Target, lysozyme: MSNIKYIIVHCSYTPDNMDIGVETIDRWHREKGWMGCGYHAVIKRDGTVELGRPLDKNGAHVKGMNSSSKGICLIGGMNRSKDGPALNFTDEQYESLRDLIDQWKDWHFPTAKVKGHTDFDKGKTCPNFDAELWYNEDKLEKTF

Starting nanobody: EVQLVESGGGLVQAGGSLRLSCVASGITRRNSLRAWYRQPPGNERDWVATILKSKTSYADSVKGRFTVSRDNAKNTLYLQMNSLEPEDTATYYCWDDAAIIWGQGTLVTVSS

Here is the predicted structure of the unmutated complex.
Amino acid sequence: MSNIKYIIVHCSYTPDNMDIGVETIDRWHREKGWMGCGYHAVIKRDGTVELGRPLDKNGAHVKGMNSSSKGICLIGGMNRSKDGPALNFTDEQYESLRDLIDQWKDWHFPTAKVKGHTDFDKGKTCPNFDAELWYNEDKLEKTF
Amino acid sequence: EVQLVESGGGLVQAGGSLRLSCVASGITRRNSLRAWYRQPPGNERDWVATILKSKTSYADSVKGRFTVSRDNAKNTLYLQMNSLEPEDTATYYCWDDAAIIWGQGTLVTVSS
């Protein structure tokens, strides 16, 4: 029974033609010495949801915020040239993201604010859009 | 409060099939994210399959062999497991992401 303040949206910062999911992220995070995928959910390009850490455990996704937040990662966010950010998430990804956040807020975290990783790390554009604005007002604005 | 009860585990020969069920009792969210995990002997609990509304996803190791589905009228989540292999041996757990609750698990043993 955590007092969760935030649902934090991330991206993998991978090109839109790169087919990765929770298994790849789990491997990357274990290589960092973590106990597997640091996100609670990973949303692939076709909108399918893969699960990382179950919601009854803390994530490992934002320094200082892991005990007060839950993390969702969208696959994408790098341009095809691999030299900068892109806002290249699919309609299916946005639909699944809203569905999942709605469920979490409806049943467990009604007061949690939807934020992007960039809201806690000035050096990042992740997830490349203003997640709070998108969730609350259905408006999509780049953060890069 | 939600409770989840898995059933359908047992001993099966390699190449065989088995269908697991997970019955939920209590108030549940219609079309919530439900999932199957499994814990092989001596290992961590691994994600197997997810259903959110009508959209399903699978771990690479089970794709094409396992099918997750649900019957909202019976509050039941299913896992159809075909072409079973010894590496599928594990305790299988049902998870309801909206309720943040686990089932007790059902053991599946696949013999060669």
């Amino acid at each position: 029974m955590s007092n969760i303040k935030y649902i934090i949206v991330h991206c993998s910062y991978t090109p839109d033609n790169m087919d990765i999911g929770v298994e790849t992220i789990d491997r990357w995070h274990r290589e960092k010495g973590w106990m597997g995928c640091g996100y609670h959910a990973v949303i692939k390009r076709d909108g399918t949801v893969e699960l990382g850490r179950p919601l009854d455990k803390n994530g490992a996704h934002v320094k200082g915020m892991n005990s007060s937040s839950k993390g969702i990662c969208l696959i994408g966010g790098m341009n095809r040239s691999k030299d900068g950010p892109a806002l290249n998430f699919t309609d299916e990804q946005y639909e699944s993201l809203r569905d999942l956040i709605d469920q979490w807020k409806d049943w467990h975290f009604p007061t949690a604010k939807v934020k992007g990783h960039t809201d806690f790390d000035k050096g990042k554009t992740c997830p490349n859009f203003d997640a709070e604005l998108w969730y609350n007002e259905d408006k999509l604005e780049k953060t890069f | 409060e939600v409770q989840l009860v898995e059933s359908g585990g047992g001993l099966v020969q390699a190449g065989g099939s088995l269908r697991l069920s997970c019955v939920a009792s209590g108030i549940t969210r219609r079309n919530s994210l439900r999932a199957w995990y499994r814990q092989p002997p001596g290992n961590e609990r691994d994600w197997v399959a997810t259903i959110l509304k009508s959209k399903t996803s699978y771990a690479d190791s089970v794709k094409g062999r396992f099918t997750v589905s649900r019957d909202n009228a019976k509050n039941t989540l299913y896992l159809q497991m075909n072409s079973l292999e010894p590496e599928d041996t594990a305790t299988y757990y049902c998870w309801d992401d909206a309720a943040i609750i686990w089932g007790q698990g059902t053991l599946v043993t696949v013999s060669s």

The site combined an exposed target strand (G47 to L51), the following loop (P54, L55, D56) and a helical face carrying D99, Q103, W104, W107 and H108. The nanobody's CDR2 lay along the strand, CDR1 reached the helix, and CDR3 bridged helix and loop.

Nothing here was made or tested, and all structures and outcomes were computed. Residues are numbered sequentially along each chain, without antibody numbering. Mutations always refer to the binder, and the parent sequence is the best design so far.

## Variant 1: A99Y

The predicted binding outlook for A99Y was strongly negative. In CDR3, the alanine's backbone had hydrogen-bonded to target H108, whereas the tyrosine lay against target W107. CDR1 also lost packing on target Q103 and V49, so the ring may have unsettled this parent's fit.

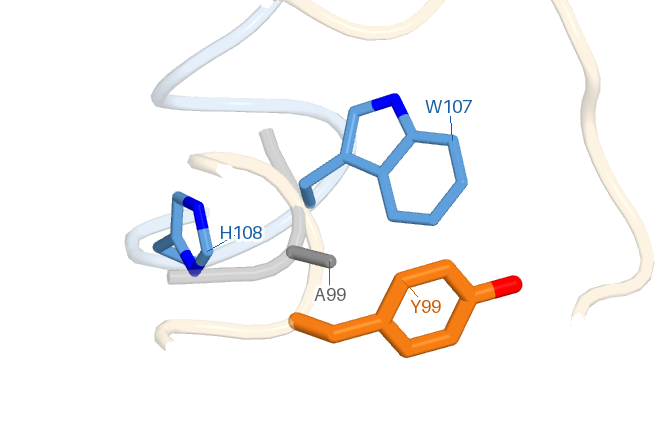
A99Y beside target W107 and H108, with the old side chain gray, the new one orange and target residues blue. These views use one predicted model apiece and draw its polar contacts as dashes; the text follows the consensus of the predictions, so the two can differ.

## Variant 2: R29I, K55R, I100L

Versus the parent sequence, R29I with K55R and I100L was predicted to bind far worse. Binder R29 had formed a salt bridge with target D106, K55 had hydrogen-bonded to target D46's backbone, and I100 had nestled against target L55 and H108. No reliable pose emerged to show what replaced them.

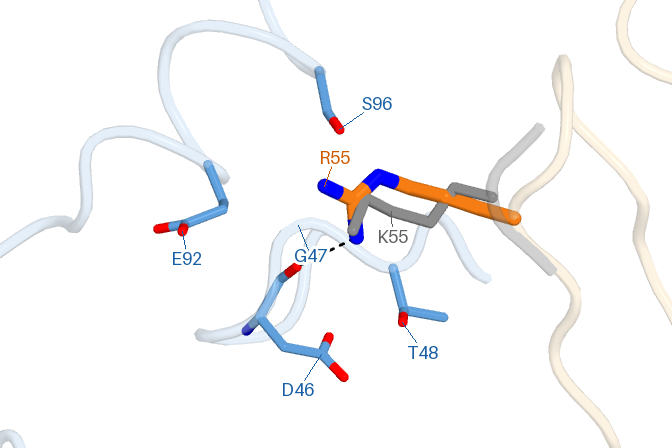
K55R with target D46, G47, T48, E92 and S96.

## Variant 3: R29I, A98N, I100L

For R29I, A98N and I100L, the predicted outcome was a large loss of affinity. Isoleucine could not supply CDR1's salt bridge, and both CDR3 mutations altered residues touching target H108. With the pose again uncertain, the cause stayed open.

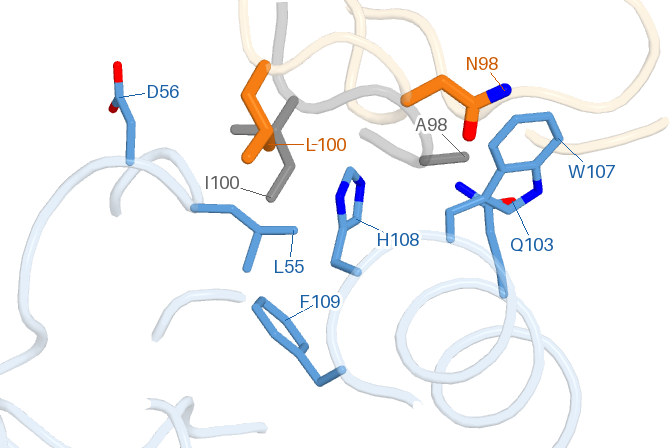
I100L and A98N with target L55, Q103, W107 and H108.

## Variant 4: L52F

With L52F, predicted affinity climbed. The CDR2 leucine had only grazed the target, while phenylalanine packed against target D99 and L100. The larger ring probably filled spare room between strand and helix. L52F was carried forward.

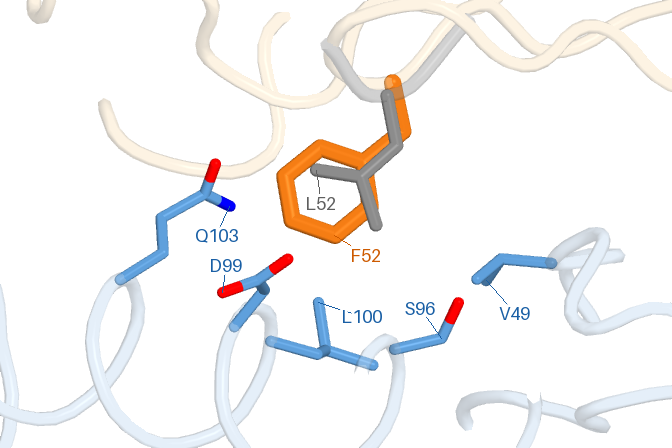
L52F among target V49, S96, D99, L100 and Q103.

## Variant 5: R34V, K55R, D97Q

The bottom line on R34V, K55R and D97Q was poorer predicted binding. Binder position 34 made no lasting contact either way. Q97 kept the aspartate's hydrogen bond to target W104 and added packing, but R55 lost the lysine's bond to target D46's backbone and its contact with target T48, a possible cost.

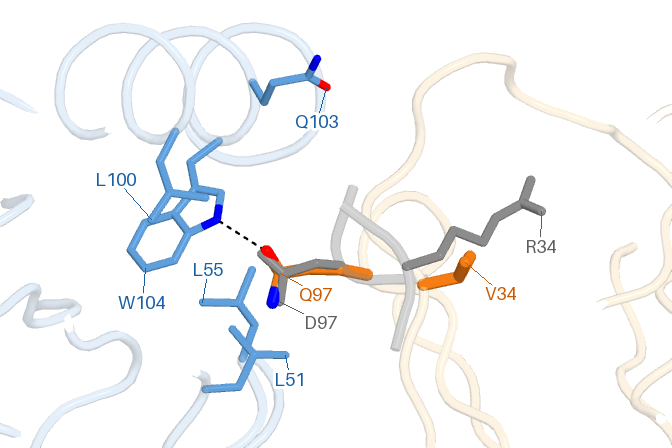
D97Q and R34V with target L51, L55, L100, Q103 and W104.

## Variant 6: A98N, A99Y, I100L

Together, A98N, A99Y and I100L were expected to leave the nanobody less able to bind. N98 added a hydrogen bond to target Q103 and Y99 reached target W107, but the new leucine gave up target D56. CDR1 also lost its hold on target Q103 and V49.

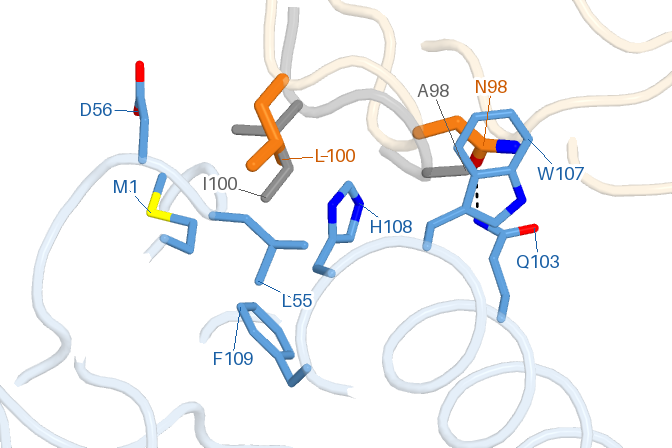
I100L and A98N with target M1, L55, D56, Q103, W107 and H108.

## Variant 7: F52K, K53R, I100R

The modelled outlook for F52K, K53R and I100R was very poor. No trustworthy pose was found. Two hydrophobic residues that had packed against the target became positively charged, and burying charge is usually costly. K53R also altered the salt-bridge partner of target D99.

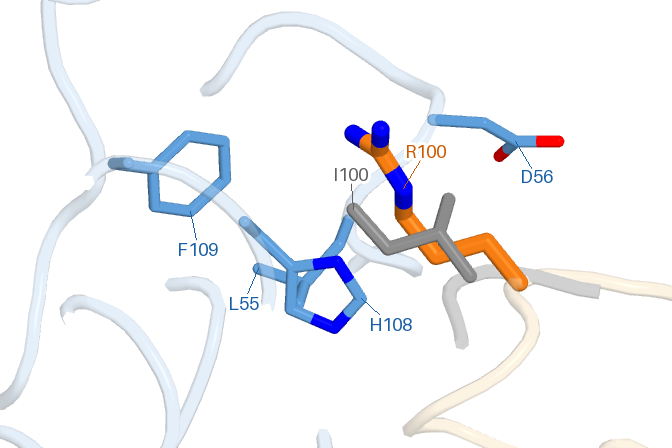
I100R near target L55, D56, H108 and F109.

## Variant 8: T28S, S57A, Y58A

Compared with its parent, the T28S, S57A and Y58A variant was predicted to bind better. T28 and Y58 had scarcely touched the target, and S57A actually removed a hydrogen bond to target V49's backbone. Meanwhile, binder T50 gained packing on target V49, and binder S61 gained hydrogen bonds to target E23. Smaller side chains may have let CDR2 settle differently, though none was tried alone. All three were kept.

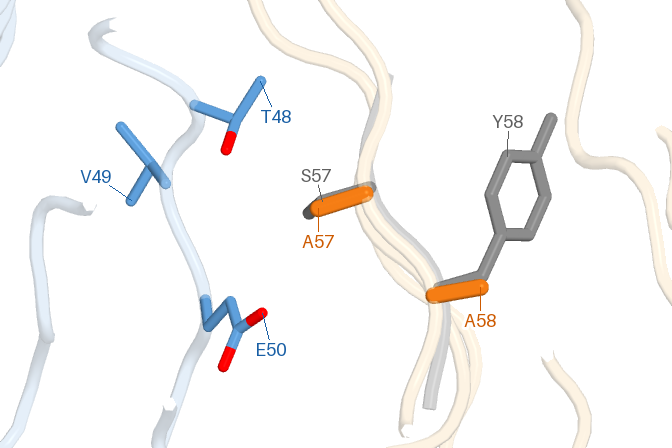
S57A and Y58A beside target T48, V49 and E50.

## Variant 9: K55T, W95R, I100F

K55T, W95R and I100F brought a predicted loss of affinity. T55 lost the lysine's contacts along the strand, while F100 retained the isoleucine's partners. In CDR3, R95 traded tryptophan's broad packing on target P54, L55 and D56 for a salt bridge to D56, perhaps a poor exchange on a partly hydrophobic loop.

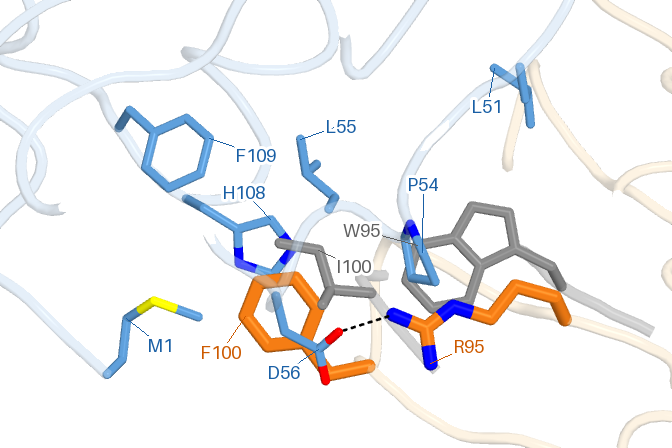
I100F and W95R with target P54, L55, D56 and H108.

## Variant 10: A98N

When A98N was made alone, modelled affinity slipped. Asparagine kept the alanine's packing on target W107 and backbone bond to target H108, while a hydrogen bond replaced its packing on target Q103. These contacts did not explain the decline.

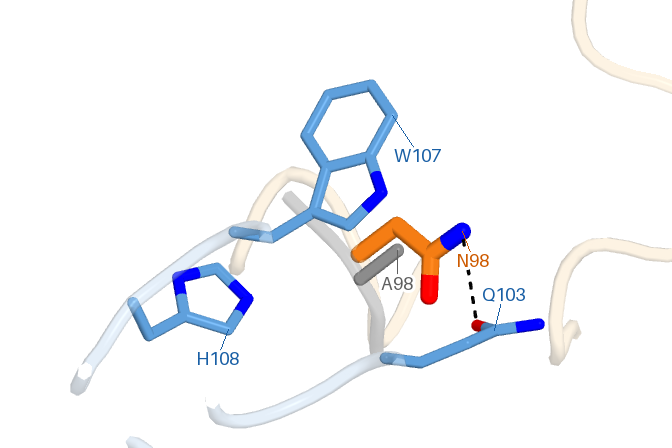
A98N with target Q103, W107 and H108.

## Variant 11: K55R, D97Q, A98N

For K55R, D97Q and A98N, the computed verdict was poorer binding. R55 left target D46 for a salt bridge with target E95 and a hydrogen bond to target S96. Q97 lost the bond to target W104, and the backbone bond to target H108 passed from binder position 98 to 97. The new polar contacts apparently did not compensate.

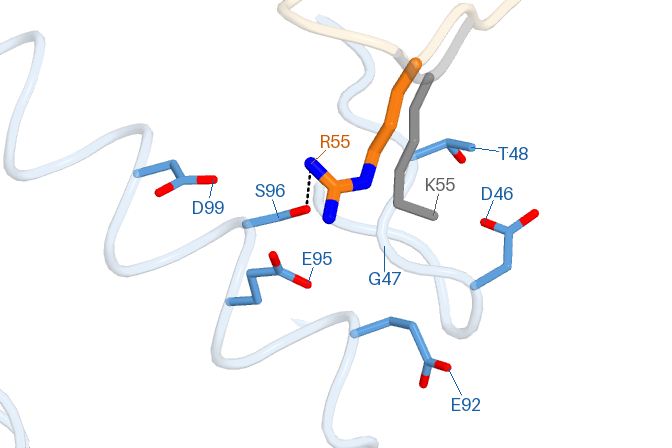
K55R with target D46, G47, T48, E95 and S96.

## Variant 12: R29N, D97W, A98V

The R29N, D97W and A98V variant was thought to be much less able to bind. N29 lost the arginine's contact with target W107, while V98 kept the alanine's partners. W97 reached target A41, L51 and L100 but dropped the aspartate's hydrogen bond to target W104. Its bulk may have strained neighboring loops, since CDR1 and CDR2 both lost contacts.

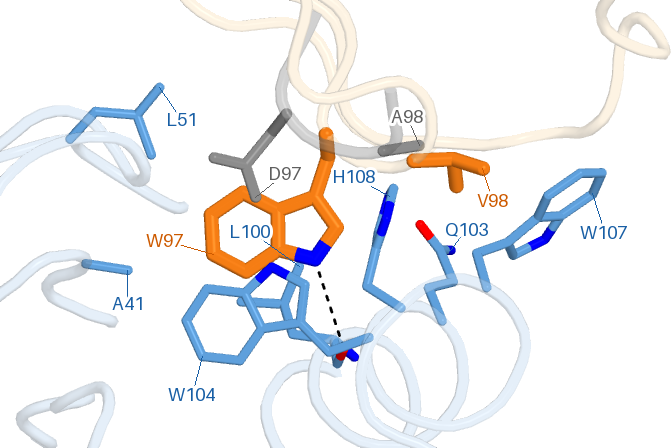
D97W and A98V with target A41, L51, L100, W104 and W107.

## Variant 13: F52L, K53S, T56L

The predicted outlook for F52L, K53S and T56L was sharply negative. L52 retained target V49 but lost target D99 and L100. S53 offered target D99 a hydrogen bond in place of a salt bridge and packing, and binder position 56 stayed peripheral. CDR2's weaker grip on the helix was the likely cause.

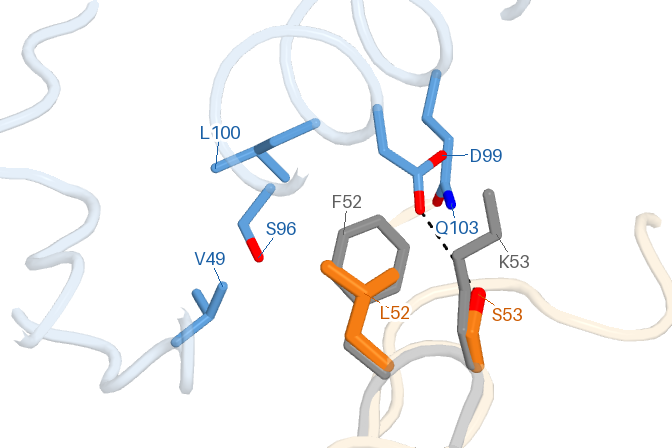
F52L and K53S with target V49, S96, D99, L100 and Q103.

## Variant 14: R29I, D97E, A98N

Against the parent sequence, R29I with D97E and A98N was predicted to bind about equally well. I29 lost contact with target W107. E97 preserved the aspartate's charge and bond to target W104 and added a backbone bond to target H108, while N98 bonded to target Q103. Gains and losses may have cancelled, and the parent stayed.

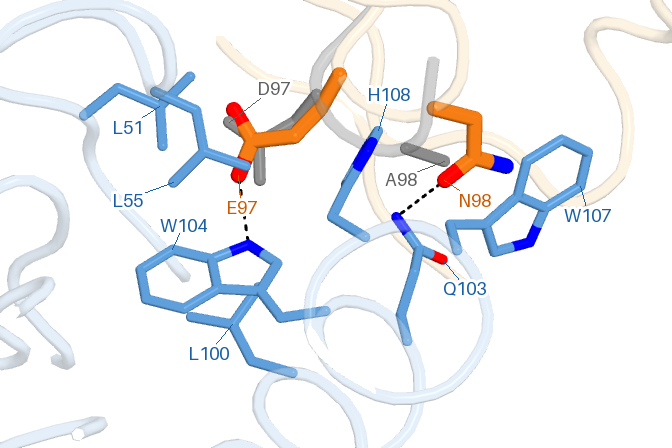
D97E and A98N with target L55, Q103, W104, W107 and H108.

## Variant 15: A98N, A99Y, I100L

On the current parent, A98N, A99Y and I100L gave a predicted gain of affinity. N98 hydrogen-bonded to target Q103, Y99 turned a glancing touch on target W107 into packing, and the leucine kept target L55 and H108. Binder L33 lost contacts, but binder S32 gained a bond to target Q103.

The same trio had fared worse in variant 6, before T28S, S57A and Y58A, so its value evidently depended on that background. All three mutations were carried forward.

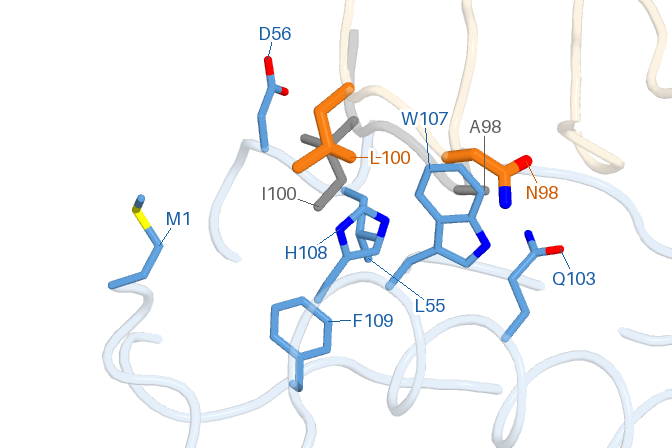
I100L and A98N with target L55, D56, Q103, W107 and H108.

## Variant 16: R29I, K55R, D97Q

With R29I, K55R and D97Q, predicted affinity fell. R55 kept the bond to target D46 and reached target E95 and S96, and Q97 added packing on target W104. However, I29 lost the arginine's salt bridge to target D106 and packing on target W107, and binder K53 lost its salt bridge to target D99. Those losses may have outweighed the additions.

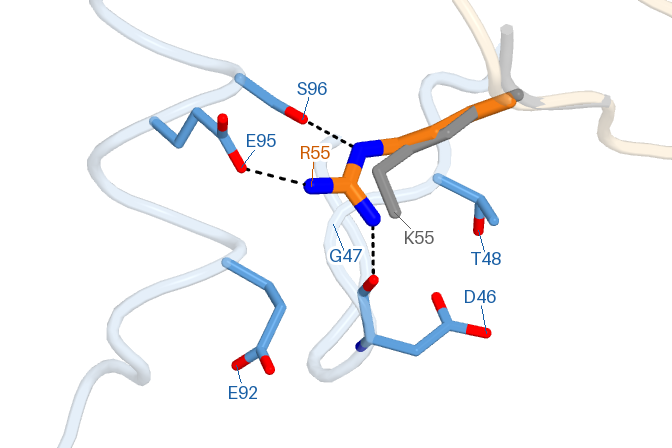
K55R with target D46, G47, E92, E95 and S96.

## What this target wants

Variant 15 was the best design, predicted to bind far better than the start. It carried T28S, L52F, S57A, Y58A, A98N, A99Y and I100L.

Final sequence: EVQLVESGGGLVQAGGSLRLSCVASGISRRNSLRAWYRQPPGNERDWVATIFKSKTAAADSVKGRFTVSRDNAKNTLYLQMNSLEPEDTATYYCWDDNYLIWGQGTLVTVSS

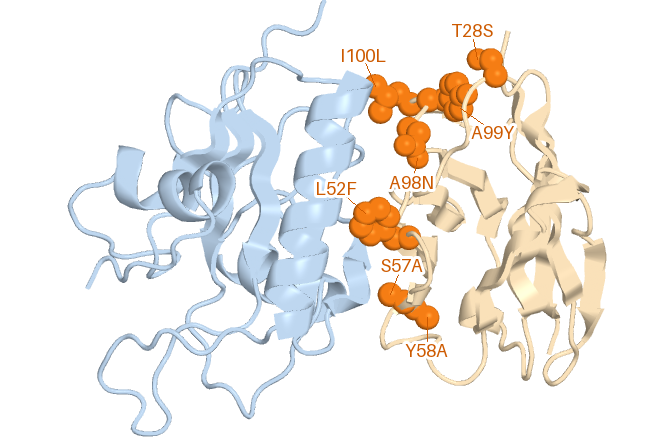
The final complex, with the target pale blue, the binder pale orange and side chains that differ from the start as orange spheres.

The predictions favored aromatic binder residues on the hydrophobic patches: F52 against target V49 and L100, W47 against target V22 and L51, and W95 over target P54 and L55. Only L52F improved predicted binding as a single mutation.

They also favored keeping binder K53 opposite target D99, K55 at target D46's backbone, and an acidic residue at binder position 97 beside target W104. Binder R29 paired with target D106, though one variant tolerated its loss. N98, Y99 and L100 in the binder suited target Q103, W107 and H108 as a set, and only alongside the smaller residues at binder positions 28, 57 and 58.

The predictions discouraged positive charge at binder positions 52, 95 and 100, arginine or threonine at 55, and glutamine or tryptophan at 97, although each was tried only in combination. Extra contacts alone did not guarantee better predicted binding, and the same mutations could fare differently on a new parent.